# Editing a minibinder against a bacterial DUF3224 protein

The target is a bacterial DUF3224 domain-containing protein, or possibly one domain of it: MSVADKFKLGSESYPVEGTITSITNTPTGATANVTGKAGHYGKVYLTYNFLVNPKHETQGSVTGIGRAITDDGEANEGIRNGVWTRDGHIMTVYSLDDVSDGLINFCVETWDFRDDSVKFEFSREQK

The starting design is a 71-residue minibinder: SIDEENIENVLEFEAEGYTFYLVFYRDDGILELAVVLEDEDGNEYELEIDEGISASAVFSAMDELIEIAEN

Modelled complex:
Amino acid sequence: MSVADKFKLGSESYPVEGTITSITNTPTGATANVTGKAGHYGKVYLTYNFLVNPKHETQGSVTGIGRAITDDGEANEGIRNGVWTRDGHIMTVYSLDDVSDGLINFCVETWDFRDDSVKFEFSREQK
Amino acid sequence: SIDEENIENVLEFEAEGYTFYLVFYRDDGILELAVVLEDEDGNEYELEIDEGISASAVFSAMDELIEIAEN
Repeated sequence: MSVADKFKLGSESYPVEGTITSITNTPTGATANVTGKAGHYGKVYLTYNFLVNPKHETQGSVTGIGRAITDDGEANEGIRNGVWTRDGHIMTVYSLDDVSDGLINFCVETWDFRDDSVKFEFSREQK
Repeated sequence: SIDEENIENVLEFEAEGYTFYLVFYRDDGILELAVVLEDEDGNEYELEIDEGISASAVFSAMDELIEIAEN
């Protein structure tokens, strides 16, 4: 059984789309906050810390933490690490997320600074 | 091999009983990805992603690396 057979594109437990709610610039990059909706499981709050590569201003590293609050009021969190690259108004983030159940998740995010949108594509390990 | 000064980030994870690394690096100003497998003996096997970076490309590289490590 191949690795690809164990991962499924898309997510019922993760946001498909999100909105950039704030950006705080720093001397070395930025912190950004994003909110999204995870289907019927509730709202997700994500904070990303971006570092700009001083030699190549349109790319760098990123770390992030996300918290979801379910309809029952329970909170879940995940930590992700990755890289970003930007071409004009479009930023792409590639990240790896080790969710609390020990299954890995590879994520590609497309950020559009013209309308503050984020689109998520998750590929999650299946049991 | 990839020059360390061109590495943007390295992401480590475990899957299928192996340790994997996603090595994001610059090649001629473009962000690229190499997938690395480390076996129990510390041997490393590497494949560069030569199409766009995607989950399917990563998973295909992982399958190929497992086959190399086991044969």

The site is largely a sheet surface, including target Val83, Tyr94, Leu96 and Phe106, bordered by a loop carrying Asn53 and a helix carrying Val3 and Lys6. The binder meets it with three strands and a helix. All structures and binding effects here are computed predictions, not measurements.

Each mutant is built on the working design, the best so far. Residues are the binder's unless marked as the target's.

## Leu11Phe, Glu16Gln and Phe59Leu

These edits likely make a far looser binder. Leu11 rests on target Leu96, Glu16 forms a salt bridge with target Lys6, and Phe59 covers target Val3 and Phe7. The mutant has no reliable placement, so its contacts cannot be read.

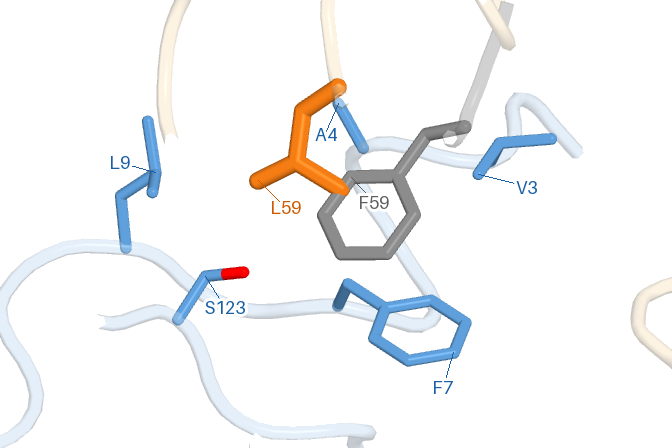
Phe59Leu near target Val3 and Phe7, with the old side chain gray, the new one orange and target residues blue. Dashes in these pictures mark polar contacts in a single prediction; the description keeps to bonds found in a majority of the models.

## Phe24Ile and Ile53Ala

This pair sharply impairs predicted binding. Phe24, on the second strand, and Ile53, in a loop, both lean on target Tyr94. Shrinking them may leave its ring poorly covered, though no trustworthy complex emerges.

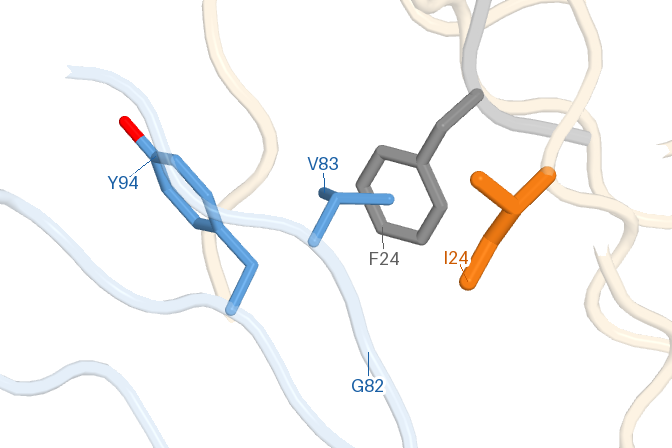
Phe24Ile near target Val83 and Tyr94.

## Phe13Tyr and Asp63Glu

Here computed affinity weakens greatly. The binder shifts: Tyr13 keeps target Ile104 but loses Leu96, and Glu63 gives up the hydrogen bond to target Val3's backbone. A hydroxyl may suit the greasy patch at position 13 poorly.

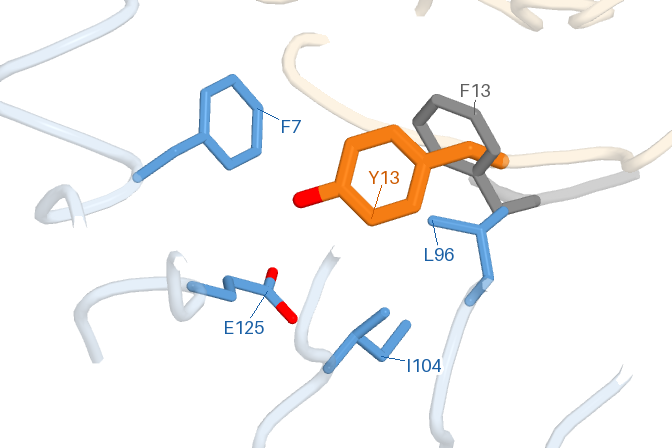
Phe13Tyr near target Leu96 and Ile104.

## Glu8Asn, Phe13Leu and Leu31Pro

Built into the working design, these edits greatly loosen modelled binding. The originals contact target Asn53, Leu96 and Tyr94 respectively; the mutant's position is uncertain. Proline lacks a backbone NH and could disrupt the third strand.

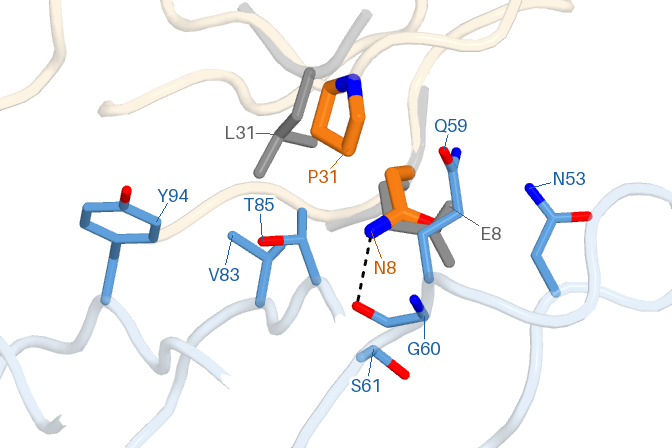
Glu8Asn and Leu31Pro near target Asn53, Val83 and Tyr94.

## Ile53Val, Phe59Lys and Asp63Glu

Predicted affinity falls far below the working design's, with no dependable pose. Valine shortens the side chain against target Tyr94, while lysine brings charge toward nonpolar target Val3 and Phe7, plausibly a costly burial.

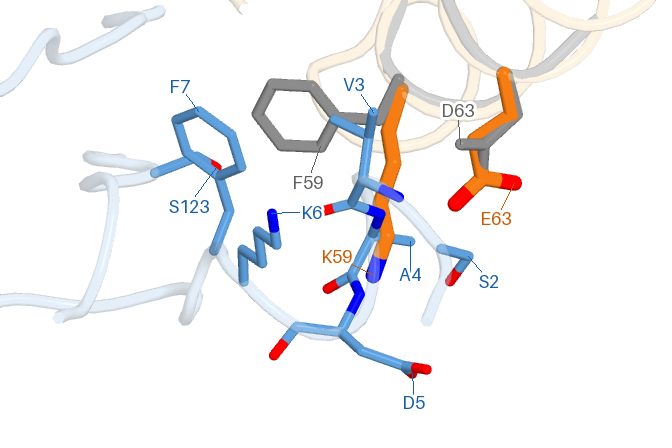
Phe59Lys and Asp63Glu, overlaid on the earlier pose, near target Val3 and Phe7.

## Leu11Phe, Ala55Tyr and Phe59Tyr

This trio likely binds much more loosely, and cannot be placed with confidence. All three side chains grow, including Ala55, on the helix against target Phe106. Crowding is one possible cause.

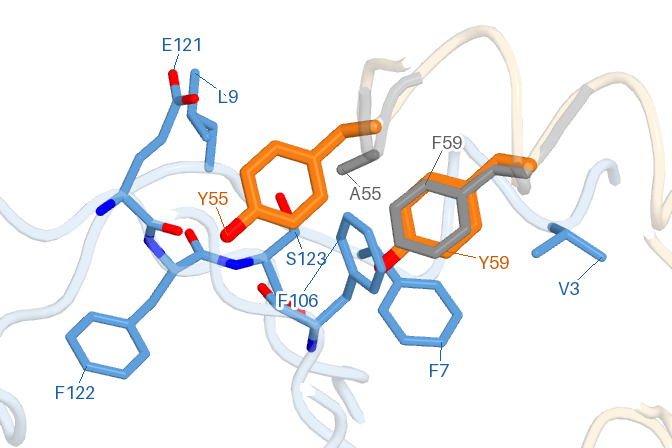
Ala55Tyr and Phe59Tyr, overlaid on the earlier pose, near target Phe7 and Phe106.

## Leu11Lys and Asp63Asn

These edits severely impair predicted binding, leaving the pose unresolved. Leu11 lies against target Asn81, Gly82 and Leu96, which offer lysine no countercharge. Asn63 also removes a charge beside the start of the target's helix.

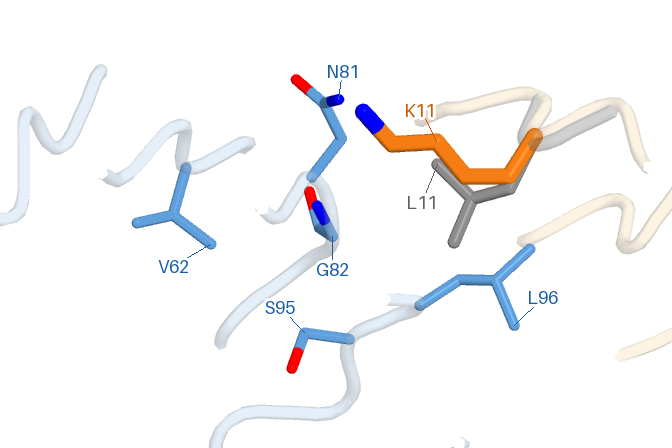
Leu11Lys, overlaid on the earlier pose, near target Gly82 and Leu96.

## Glu8Lys and Glu14Phe

Computed affinity is much weaker for this pair. Glu8 hydrogen-bonds to target Asn53, whereas Glu14 only grazes target Ile104. Without a credible pose, neither the charge reversal nor the new ring can be singled out.

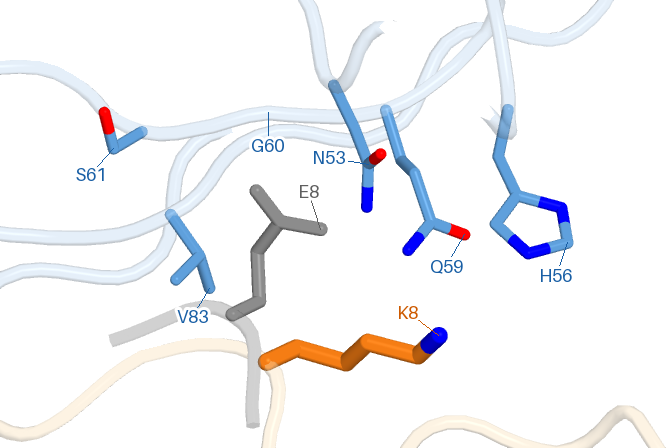
Glu8Lys near target Asn53 and Val83.

## Ala55Val and Phe59Leu

Together, these helix edits loosen modelled binding considerably. Val55 reaches beyond target Phe106 to Leu9 and Val108, among others. Leu59 keeps target Val3 and Phe7, trading Ala4 and Ser123 for Leu9. These reasonable-looking contacts do not explain the loss.

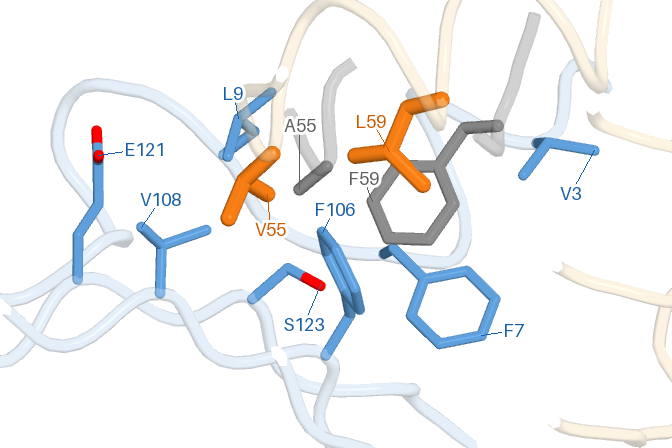
Ala55Val and Phe59Leu near target Phe7, Leu9 and Phe106.

## Glu16Met and Arg26Ser

Predicted affinity improves over the working design. In its loop, Met16 packs against target Lys6, giving up the salt bridge but also removing a negative charge near target Glu125. On the second strand, Ser26 hydrogen-bonds to target Gln59, which arginine only lay against. Relieved repulsion or the new bond could be responsible. Both edits are carried forward.

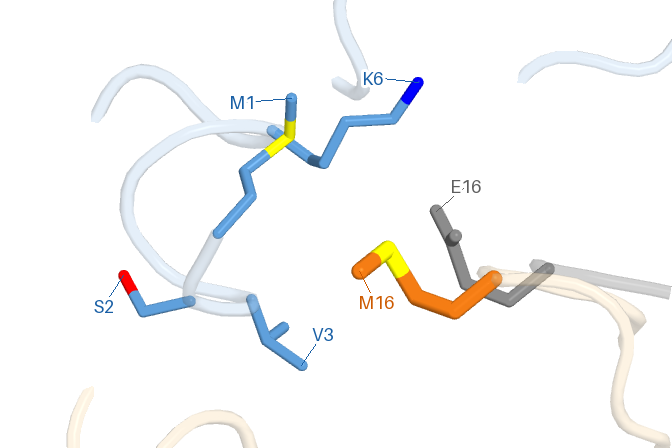
Glu16Met near target Val3 and Lys6.

## Phe24Tyr, Ser56Gly and Asp63Pro

These edits likely make a much looser binder, with no settled pose. Tyr24 adds a hydroxyl where phenylalanine meets target Val83 and Tyr94. Ser56 has no consistent target contact, but glycine and proline could both destabilize the binder's helix.

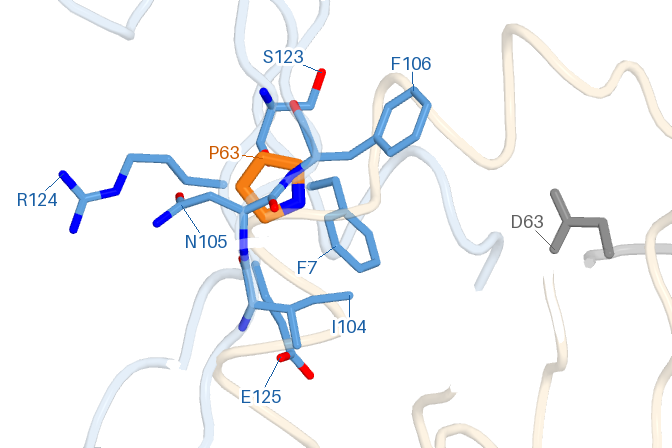
Asp63Pro, overlaid on the earlier pose, near target Phe7 and Phe106.

## Ser26Tyr and Asp63Glu

This pair impairs predicted binding. Glu63 retains aspartate's contacts with target Ser2 and Val3. Tyr26 touches target Gln59 without serine's hydrogen bond and loses target His56, suggesting that a small polar side chain fits better.

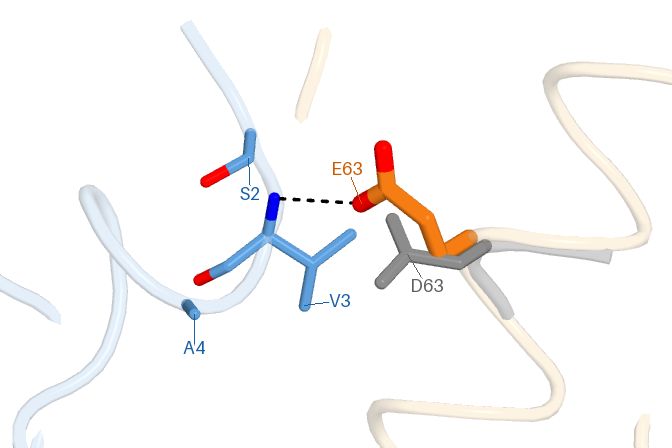
Asp63Glu near target Ser2 and Val3.

## Glu8Leu, Ile53Glu and Phe59Asn

Computed affinity drops steeply here, and the binder shifts. Leu8 still touches target Asn53, without a hydrogen bond. Glu53 leaves target Tyr94, and Asn59 leaves target Val3 and Phe7. Making those two hydrophobic positions polar may explain the drop.

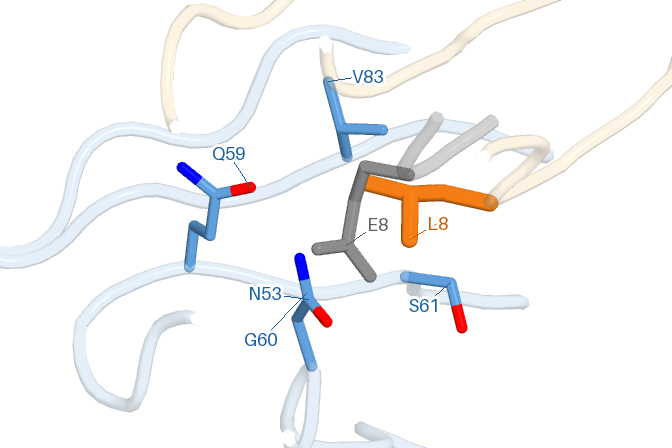
Glu8Leu near target Asn53 and Val83.

## Glu8Ser, Leu31Ser and Asp63Tyr

Introduced together, these edits greatly loosen modelled binding, and no convincing complex forms. The serines probably cover less of the target around Asn53 and Tyr94, while tyrosine adds bulk beside target Val3.

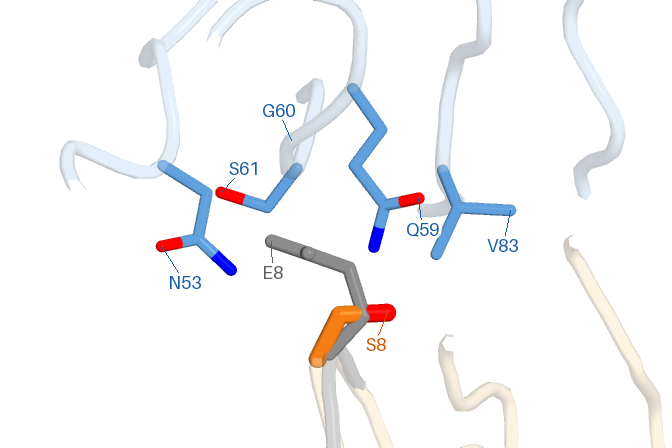
Glu8Ser, overlaid on the earlier pose, near target Asn53 and Gln59.

## Glu8Leu, Phe59Ile and Asp63Thr

Predicted affinity rises above the working design's. Leu8 rests against target Asn53 and Gln59. Ile59 keeps target Val3 and Phe7, gaining Ala4 and losing Ser123, while Thr63 only brushes target Val3. Elsewhere, Ala15 gains target Phe7 and Leu31 gains target Val83.

The hydrogen bonds from Glu8 and Asp63 thus look dispensable. Leu8 also appears in the previous mutant, a reminder that an edit cannot be judged from its group's outcome. All three edits are carried forward.

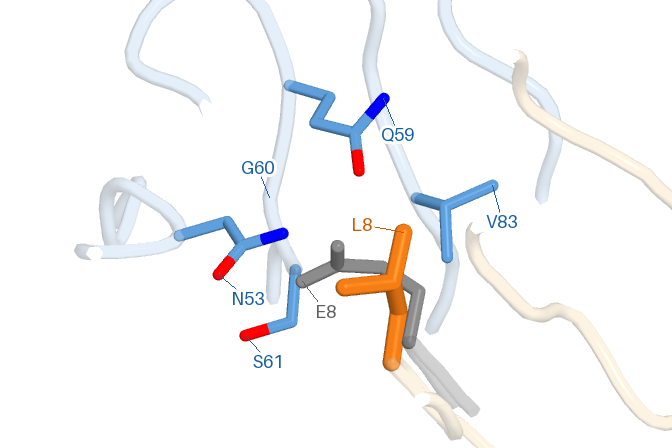
Glu8Leu near target Asn53 and Gln59.

## Asn9Arg, Ser54His and Met62Leu

This set likely makes a far looser binder. Arg9 keeps asparagine's bond to target Gly82's backbone and adds bonds to target Val62, Thr63 and Asn81. His54, like serine, only skims the target. However, Leu62 loses target Phe7, and Glu5 loses its salt bridge to target Lys55. Those losses may outweigh the added bonds.

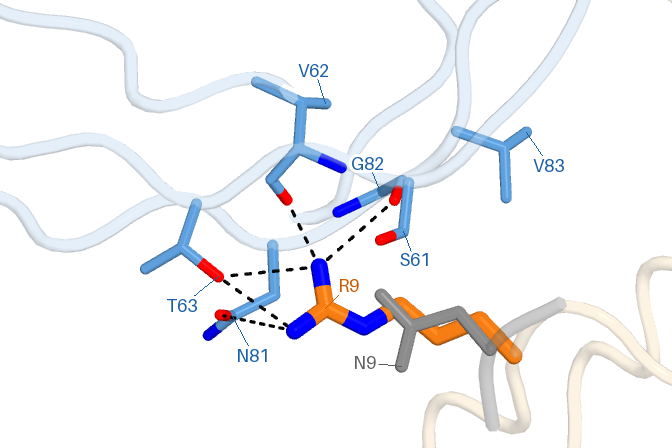
Asn9Arg near target Val62, Thr63, Asn81 and Gly82.

## Glu12Leu and Ala55Ile

This pair hardly moves predicted binding. Position 12 only grazes target Leu96, before and after. Ile55 extends past target Phe106 to Leu9, Val108 and Phe122, so there seems to be room, but no net benefit appears. Neither edit is kept.

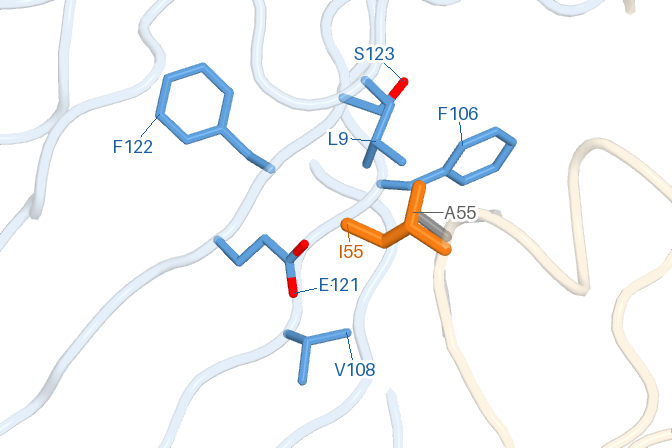
Ala55Ile near target Leu9, Phe106 and Val108.

## Leu11Tyr, Gly29Asn and Ile53Asp

Computed affinity weakens drastically, and the pose is indeterminate. Tyr11 adds bulk near target Gly82, Asn29 alters a loop whose backbone bonds to target Gln59, and Asp53 puts charge where isoleucine meets target Tyr94. Any could contribute.

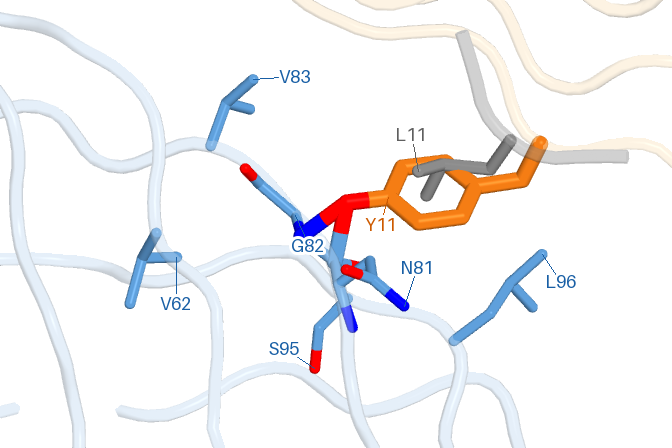
Leu11Tyr, overlaid on the earlier pose, near target Gly82 and Leu96.

## The final design

The best design carries Glu8Leu, Glu16Met, Arg26Ser, Phe59Ile and Asp63Thr. Its interface is confidently modelled, and it is predicted to bind far better than the start.

Final sequence: SIDEENILNVLEFEAMGYTFYLVFYSDDGILELAVVLEDEDGNEYELEIDEGISASAVISAMTELIEIAEN

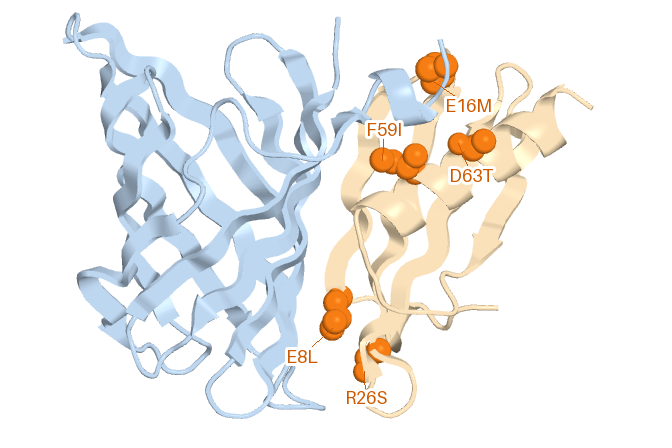
The final complex, with the target pale blue, the binder pale orange and side chains that differ from the start as orange spheres.

## What this target wants

The predictions favor a broad hydrophobic face: Leu11, Phe13 and Leu22 over target Leu96; Phe24, Leu31 and Ile53 around target Tyr94; Ala55 and Val58 against target Phe106; and Ile59 and Met62 against target Val3 and Phe7. Position 59 seems particular about shape, since isoleucine appears in an improved mutant and leucine only in much poorer ones.

At the edges, they favor uncharged Leu8, Met16 and Thr63, with small, polar Ser26 bonding to target Gln59. Asn9, Gly29 and Glu5 supply the remaining polar links.

They argue against charged or polar replacements on the hydrophobic face, rings at position 11, trimming around target Tyr94, and proline in strands or the helix. Because every edit comes with others, these preferences remain inferences, and extra contacts alone do not ensure tighter predicted binding.